The target was a cyclase/dehydrase from Actinomycetota.

Target sequence: MIEIERVGRVNAPISDVWTVVSDANRAPDWFSFADRTDVIEGTGVGQRRTQHGRWDGKRSEIDQEIIEFIPDKLIAWKHTAERLNGKPAPVYSSSSVFRIELEPDGDATIVRLRTLQQPADTLRKIAMKLFGTRDITRRMEDSLHRLRSAVDGS

Starting binder: SDGFAKNFYEVIGTLPEEVQEVFARLVAAYEDGDEAEQERVQAELEALLEDYHDYVMDEMERRWEAQQ

Here is the predicted structure of the unmutated complex.
Amino acid sequence: MIEIERVGRVNAPISDVWTVVSDANRAPDWFSFADRTDVIEGTGVGQRRTQHGRWDGKRSEIDQEIIEFIPDKLIAWKHTAERLNGKPAPVYSSSSVFRIELEPDGDATIVRLRTLQQPADTLRKIAMKLFGTRDITRRMEDSLHRLRSAVDGS
Amino acid sequence: SDGFAKNFYEVIGTLPEEVQEVFARLVAAYEDGDEAEQERVQAELEALLEDYHDYVMDEMERRWEAQQ
Repeated sequence: MIEIERVGRVNAPISDVWTVVSDANRAPDWFSFADRTDVIEGTGVGQRRTQHGRWDGKRSEIDQEIIEFIPDKLIAWKHTAERLNGKPAPVYSSSSVFRIELEPDGDATIVRLRTLQQPADTLRKIAMKLFGTRDITRRMEDSLHRLRSAVDGS
Repeated sequence: SDGFAKNFYEVIGTLPEEVQEVFARLVAAYEDGDEAEQERVQAELEALLEDYHDYVMDEMERRWEAQQ
């Protein structure tokens, strides 16, 4: 299991932060993994989404299912499929989960972004730790930075 | 399957010999379950791979795409 996390403080009430991070349509405003996220169907736990972004200069699509949804506290999703330029992406992990955790800090909010990836085998684990961690970390830090502005505009 | 391992070893095999030797030590540290050694060797290998990072990523993807 490879876990990557970044934590940031957002100077806004937790309900304002939740409104932004839980809404797929707000992803372009703050979430540096996504240029756009489309809701395919559903609400709360079981909602299906498709995240659109870029990876290594290619169009990335990640099909997602919400597996945890606790207002003002936690949203998490698993990856159900990944594509690059419309073709199936290389399979590195047997499971991939992204979590957004909120905690109040007075009138502000502590935001924790976490990825949990189970490498499919040892050699893939080596490759992921050598080549995958820096980009994820950078996108998490950028997302937390952008979130501060995105909440101000809500 | 065997395609990923074959491709990864082939791509590493195109790099300078020093990189290949440190990569072999990293694999051995995983086989031994030596987490402290894994961390030390990974940091050493990351430094050696700085100029080759994008090349390795691109070659791995190119080989995977050719096999689809």

All structures, and all gains, losses and neutral effects, were computed rather than measured.

## Trial 1: F8L and L26Y

The starting binder served as the parent, the best design so far. Its F8 contacted target L123, A127 and F131, while its L26 grazed target I126 and L130. Together, F8L and L26Y were predicted to leave binding about the same, and neither was kept. L8 reached only target L123, but binder Y26 and F23 settled against target I126 and L130, perhaps offsetting the loss.

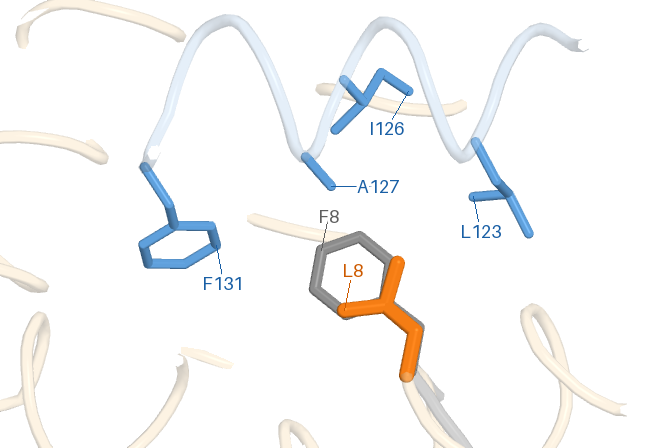
F8L, with the old side chain gray, the new one orange and target L123, I126, A127 and F131 blue. Here and below, any dashes link polar atoms that lie close in one sampled model; the description keeps to bonds found in a majority of the models.

## Trial 2: F23Y and W64F

Binder F23 brushed target L123 and I126, and binder W64 lay against target loop residues P88, A89 and P90. The paired edits were predicted to impair binding and were dropped. Y23 remained peripheral, while F64 lost target P88. The smaller ring may have covered the loop less well, although neither edit was tested alone.

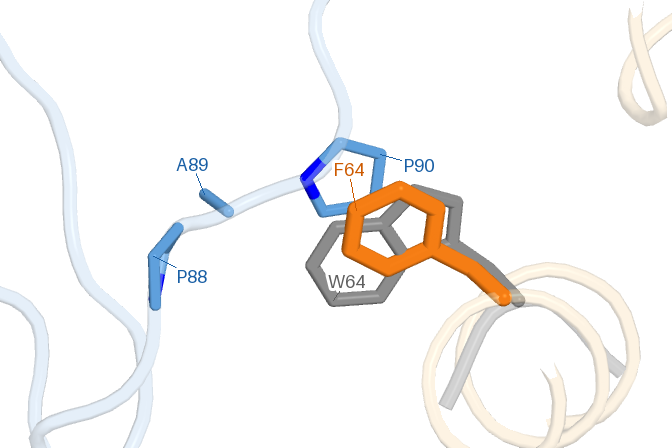
W64F beside target P88, A89 and P90.

## Trial 3: E61K

Binder E61 formed a salt bridge with target K58 but sat near the negatively charged target D56. Reversing its charge had little predicted effect, so the parent stood. K61 paired with target D56 but faced target K58, apparently exchanging one attraction and repulsion for another. Binder E65 also paired with target K58.

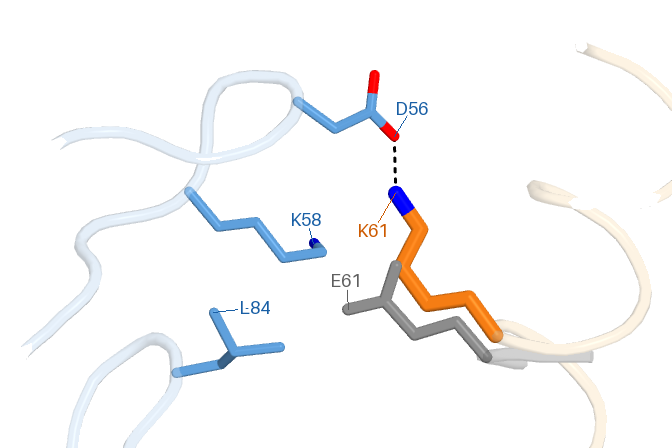
E61K with target D56, K58 and L84.

## Trial 4: L45I

Binder L45 rested against target L130. With isoleucine there, the design performed much like the parent in silico, and leucine stayed. I45 scarcely reached target L130, suggesting that a looser hydrophobic contact was tolerable.

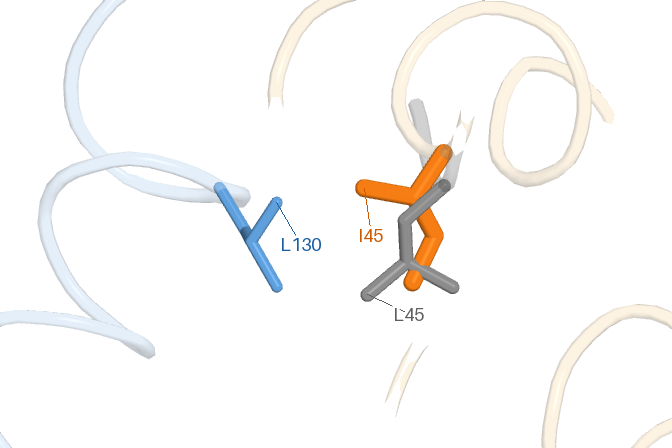
L45I next to target L130.

## Trial 5: L49F

Binder L49 contacted target L130 and F131. The predicted effect of enlarging it to phenylalanine was neutral, and the edit was not kept. F49 retained both partners, so either large hydrophobic side chain seemed to suit this patch.

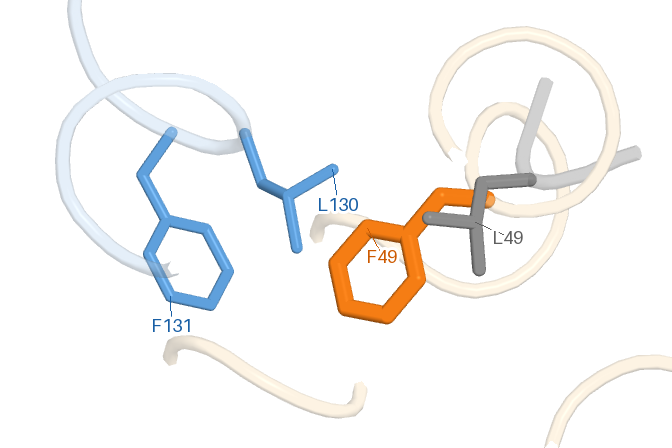
L49F with target L130 and F131.

## Trial 6: Y30M and H53F

Binder Y30 lay along target T122, K125 and I126, and binder H53 met target F131. The doubly edited design was predicted to bind worse and was set aside. Both new residues kept the same partners, so the contacts did not explain the decline.

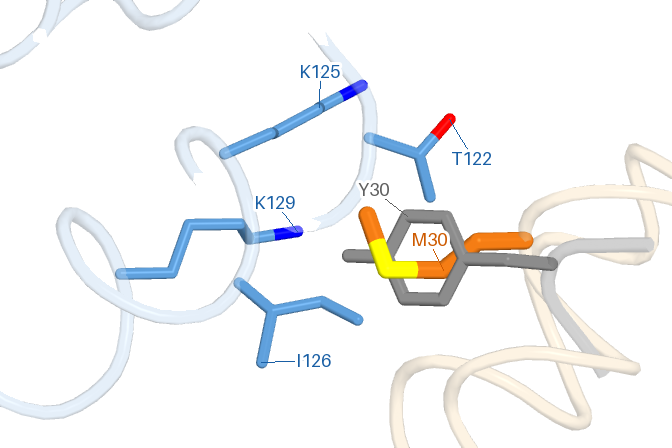
Y30M near target T122, K125, I126 and K129.

## Trial 7: A5L

Binder A5 only just reached target L123. Leucine in its place was predicted to impair binding severely, and alanine stayed. L5 made fuller contact with target L123, but binder F4 lost its own contact there. The added bulk probably displaced a more useful neighbor.

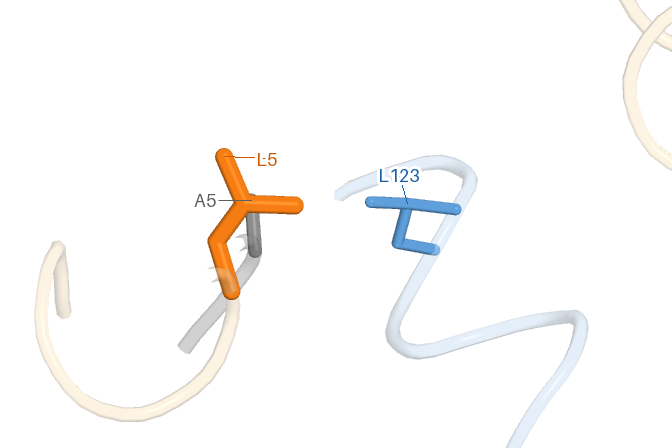
A5L beside target L123.

## Trial 8: F4Y and L49N

Binder F4 nestled against target Y92, L123 and R124, while binder L49 covered target L130 and F131. With both edits, the design was far less likely to bind, by the model, and was discarded. Y4 kept its partners, whereas N49 made no lasting contact. Putting a polar amide at a hydrophobic patch was a plausible cause, though F4Y could have contributed.

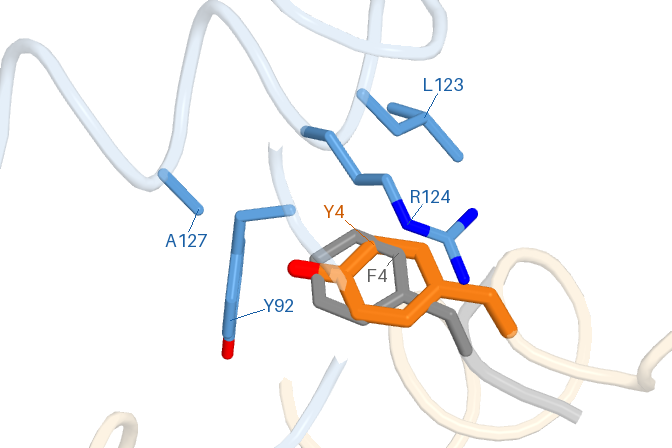
F4Y among target Y92, L123, R124 and A127.

## Trial 9: Y30S and E61D

These edits shortened binder Y30, which touched target T122, K125 and I126, and binder E61, which paired with target K58 near target D56. Predicted binding hardly changed, and the parent remained. D61 preserved both the attraction and the repulsion. S30 made only glancing contacts, but binder L26 closed against target I126, possibly compensating.

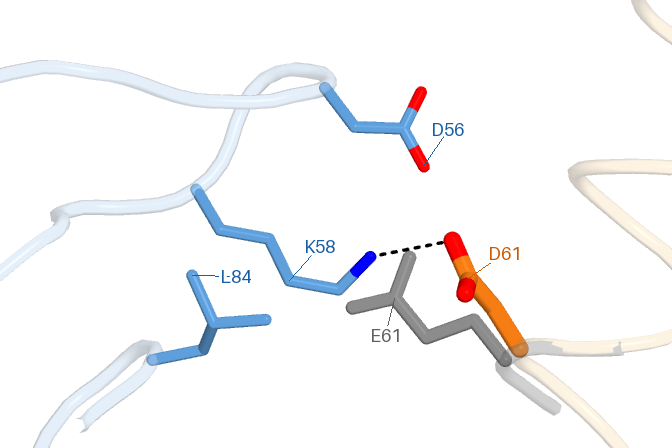
E61D with target D56, K58 and L84.

## Trial 10: F8M and L45Y

Binder F8 spanned target L123, A127 and F131, and binder L45 met target L130. The predicted effect of the pair was strongly negative, so neither edit advanced. Y45 had no stable partner, and binder M8 and L49 both lacked contact with target F131. Disruption around target L130 and F131 likely outweighed new contacts from binder I12 and F23, though each edit's share was unresolved.

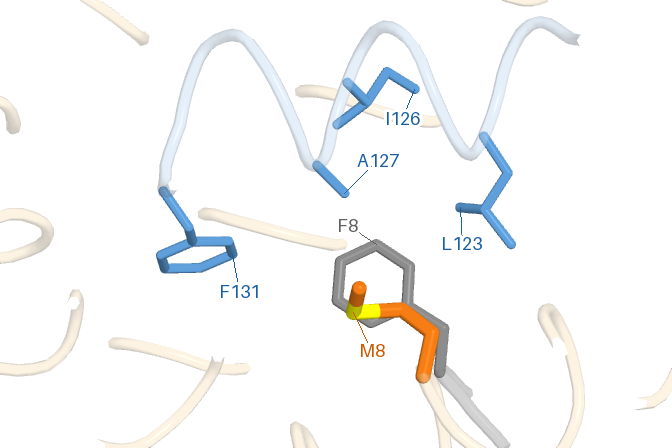
F8M near target L123, I126, A127 and F131.

## Trial 11: L26I and M57L

Binder L26 skimmed target I126 and L130, and binder M57 leaned on target F131. The edited design roughly matched the parent in silico and was not adopted. I26 engaged target I126 and L57 retained target F131, consistent with similar hydrophobic residues doing similar work.

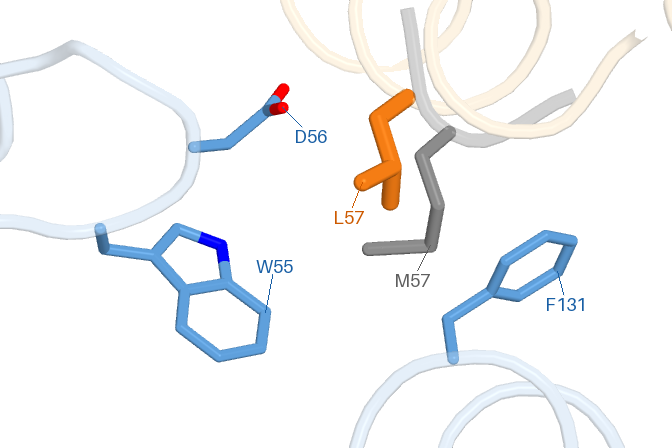
M57L with target W55, D56 and F131.

## Trial 12: E61Y

Tyrosine replaced binder E61, which had paired with target K58 close to the like-charged target D56. The edit was predicted to improve binding, and this design became the parent. Y61 lay against target K58, L84 and P90, and binder M57 gained target W55. Unlike glutamate, aspartate or lysine, the neutral ring repelled neither charged neighbor, and this, with its broader surface, probably explained the gain.

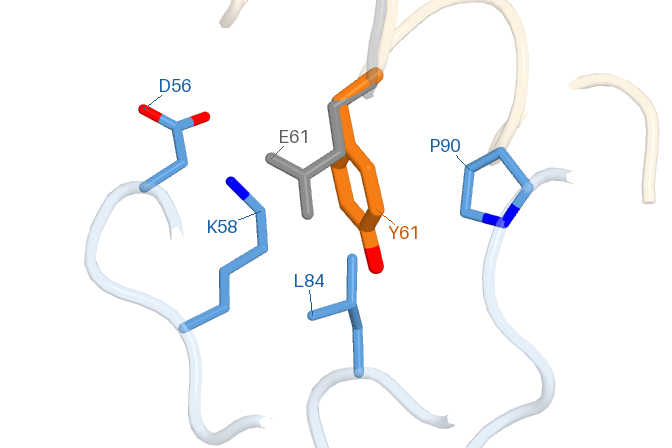
E61Y among target D56, K58, L84 and P90.

## Trial 13: L26A and Y30W

In the new parent, L26 lightly touched target I126 and L130, and Y30 contacted target T122, K125 and I126. The variant with both edits underperformed in silico and was dropped. W30 traded target T122 for K129, A26 only grazed target I126, and binder L49 lost target L130. Thinner coverage of that leucine may have mattered, but the edits were not separated.

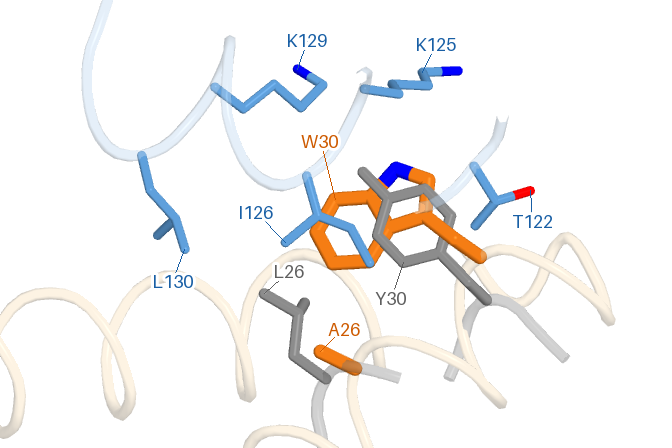
Y30W and L26A with target T122, K125, I126, K129 and L130.

## Trial 14: E50Q

Binder E50 had no persistent contact with the target. Removing its charge made no appreciable difference to predicted binding, so glutamate stayed. Q50 also found no regular partner, suggesting that the position contributed little in this parent.

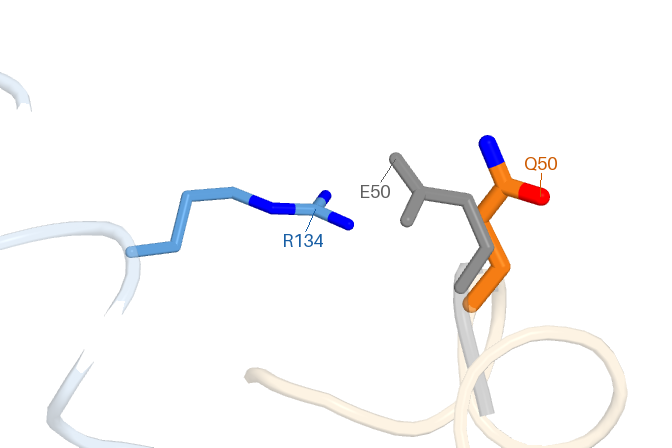
E50Q and target R134.

## Trial 15: Y30F and H53R

Binder Y30 touched target T122, K125 and I126, while binder H53 contacted target F131 and hydrogen-bonded to its backbone. The design with both edits was predicted to bind better and became the parent. F30 added target K129. R53 hydrogen-bonded to the backbone of target L130 and lay along target F131 and R134, despite the latter's like charge. Wider contact at either position could have accounted for the gain.

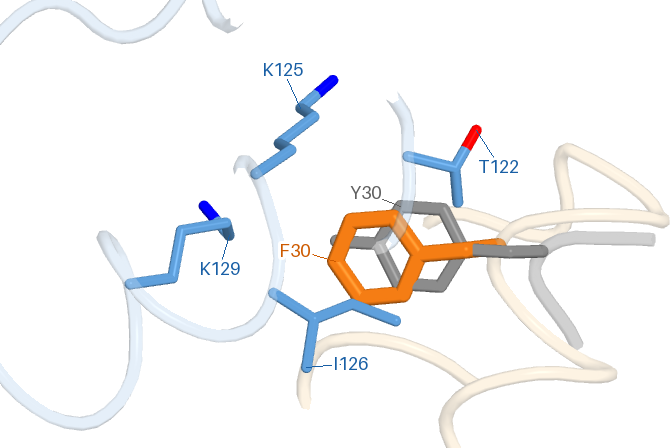
Y30F beside target T122, K125, I126 and K129.

## Trial 16: F30Y

This edit restored the hydroxyl to binder F30, which contacted target T122, K125, I126 and K129. The predicted effect was negligible, and the parent kept F30. Y30 lost target K129 and binder L26 lost target L130 without evident cost, pointing to H53R as the likelier source of the preceding gain.

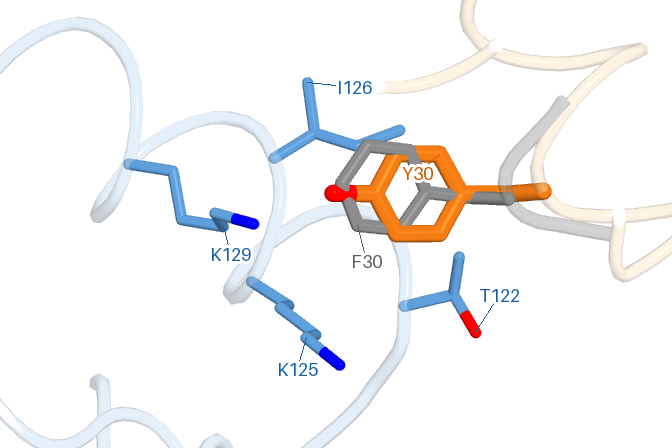
F30Y with target T122, K125, I126 and K129.

## Trial 17: D58Y

Binder D58 sat near target D56, another acid. With tyrosine there, the design was about as likely to bind, by the model, and the parent stood. Y58 removed the repulsion but formed no lasting contact, suggesting that charge relief alone was insufficient here.

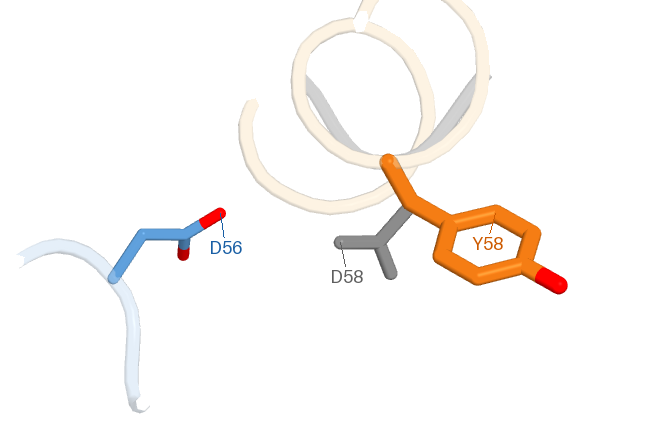
D58Y and target D56.

## Trial 18: L49A

Binder L49 bridged target L130 and F131. Trimming it to alanine was predicted to impair binding, so leucine was retained. A49 held neither partner. Alongside the tolerated phenylalanine and the unfavorable asparagine-containing variant, this implied a need for hydrophobic bulk.

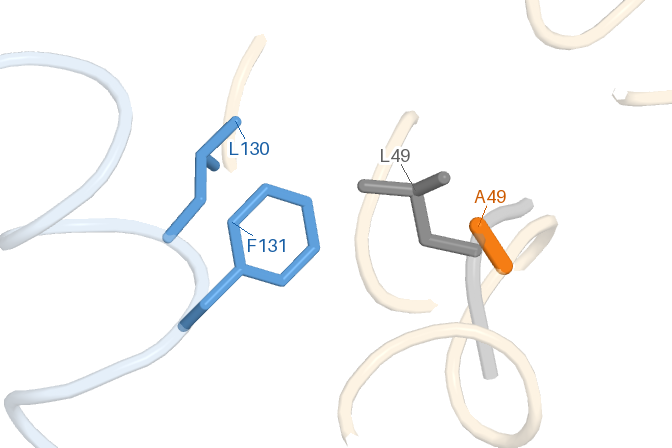
L49A with target L130 and F131.

## Trial 19: R53H and Y61E

These edits restored two starting residues. Binder R53 had engaged target F131, R134 and the L130 backbone, and binder Y61 had touched target K58 and L84. The variant underperformed in silico and was not kept. H53 contacted only target F131, while E61 regained its salt bridge to target K58 and its proximity to target D56. The decline fitted the earlier gains, without showing how much each reversal cost.

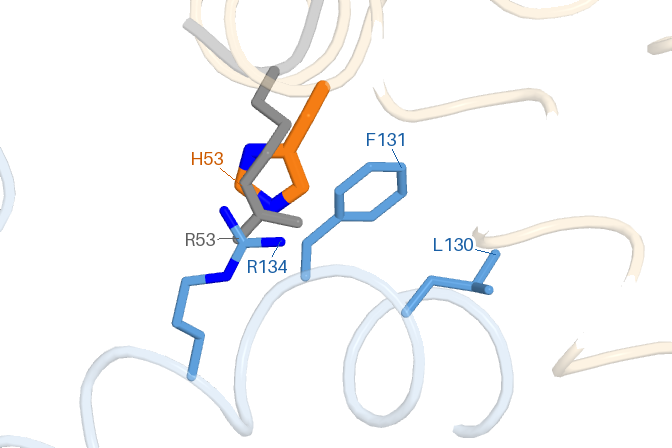
R53H near target L130, F131 and R134.

## The resulting design

The best design carried Y30F, H53R and E61Y, and was predicted to bind far better than the starting binder, with a confidently modelled interface.

Final binder: SDGFAKNFYEVIGTLPEEVQEVFARLVAAFEDGDEAEQERVQAELEALLEDYRDYVMDEMYRRWEAQQ

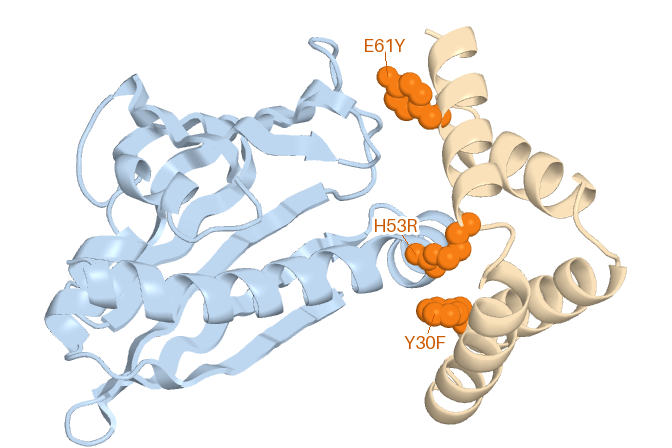
The whole final complex, with the target pale blue, the binder pale orange and side chains that differ from the start as orange spheres.

The predictions favored a binder that covered the hydrophobic face of the target helix at L123, I126, A127, L130 and F131. Binder F4, F8, Y9, L45, L49, V56 and M57 supplied much of that cover, with the clearest need for a large hydrophobic residue at position 49. Binder position 30 accepted phenylalanine or tyrosine, and even serine in a paired edit. At position 53, arginine appeared preferable, combining reach with a hydrogen bond to the target backbone.

Near the target's strands and loops, the model favored a neutral aromatic, tyrosine, over the charged residues tried at binder position 61, while binder W64 covered target P88 to P90. It disfavored enlarging binder A5 to leucine or shrinking binder L49. Paired edits also suggested, less certainly, avoiding a polar residue at binder position 49, tyrosine at 45 and a smaller ring at 64.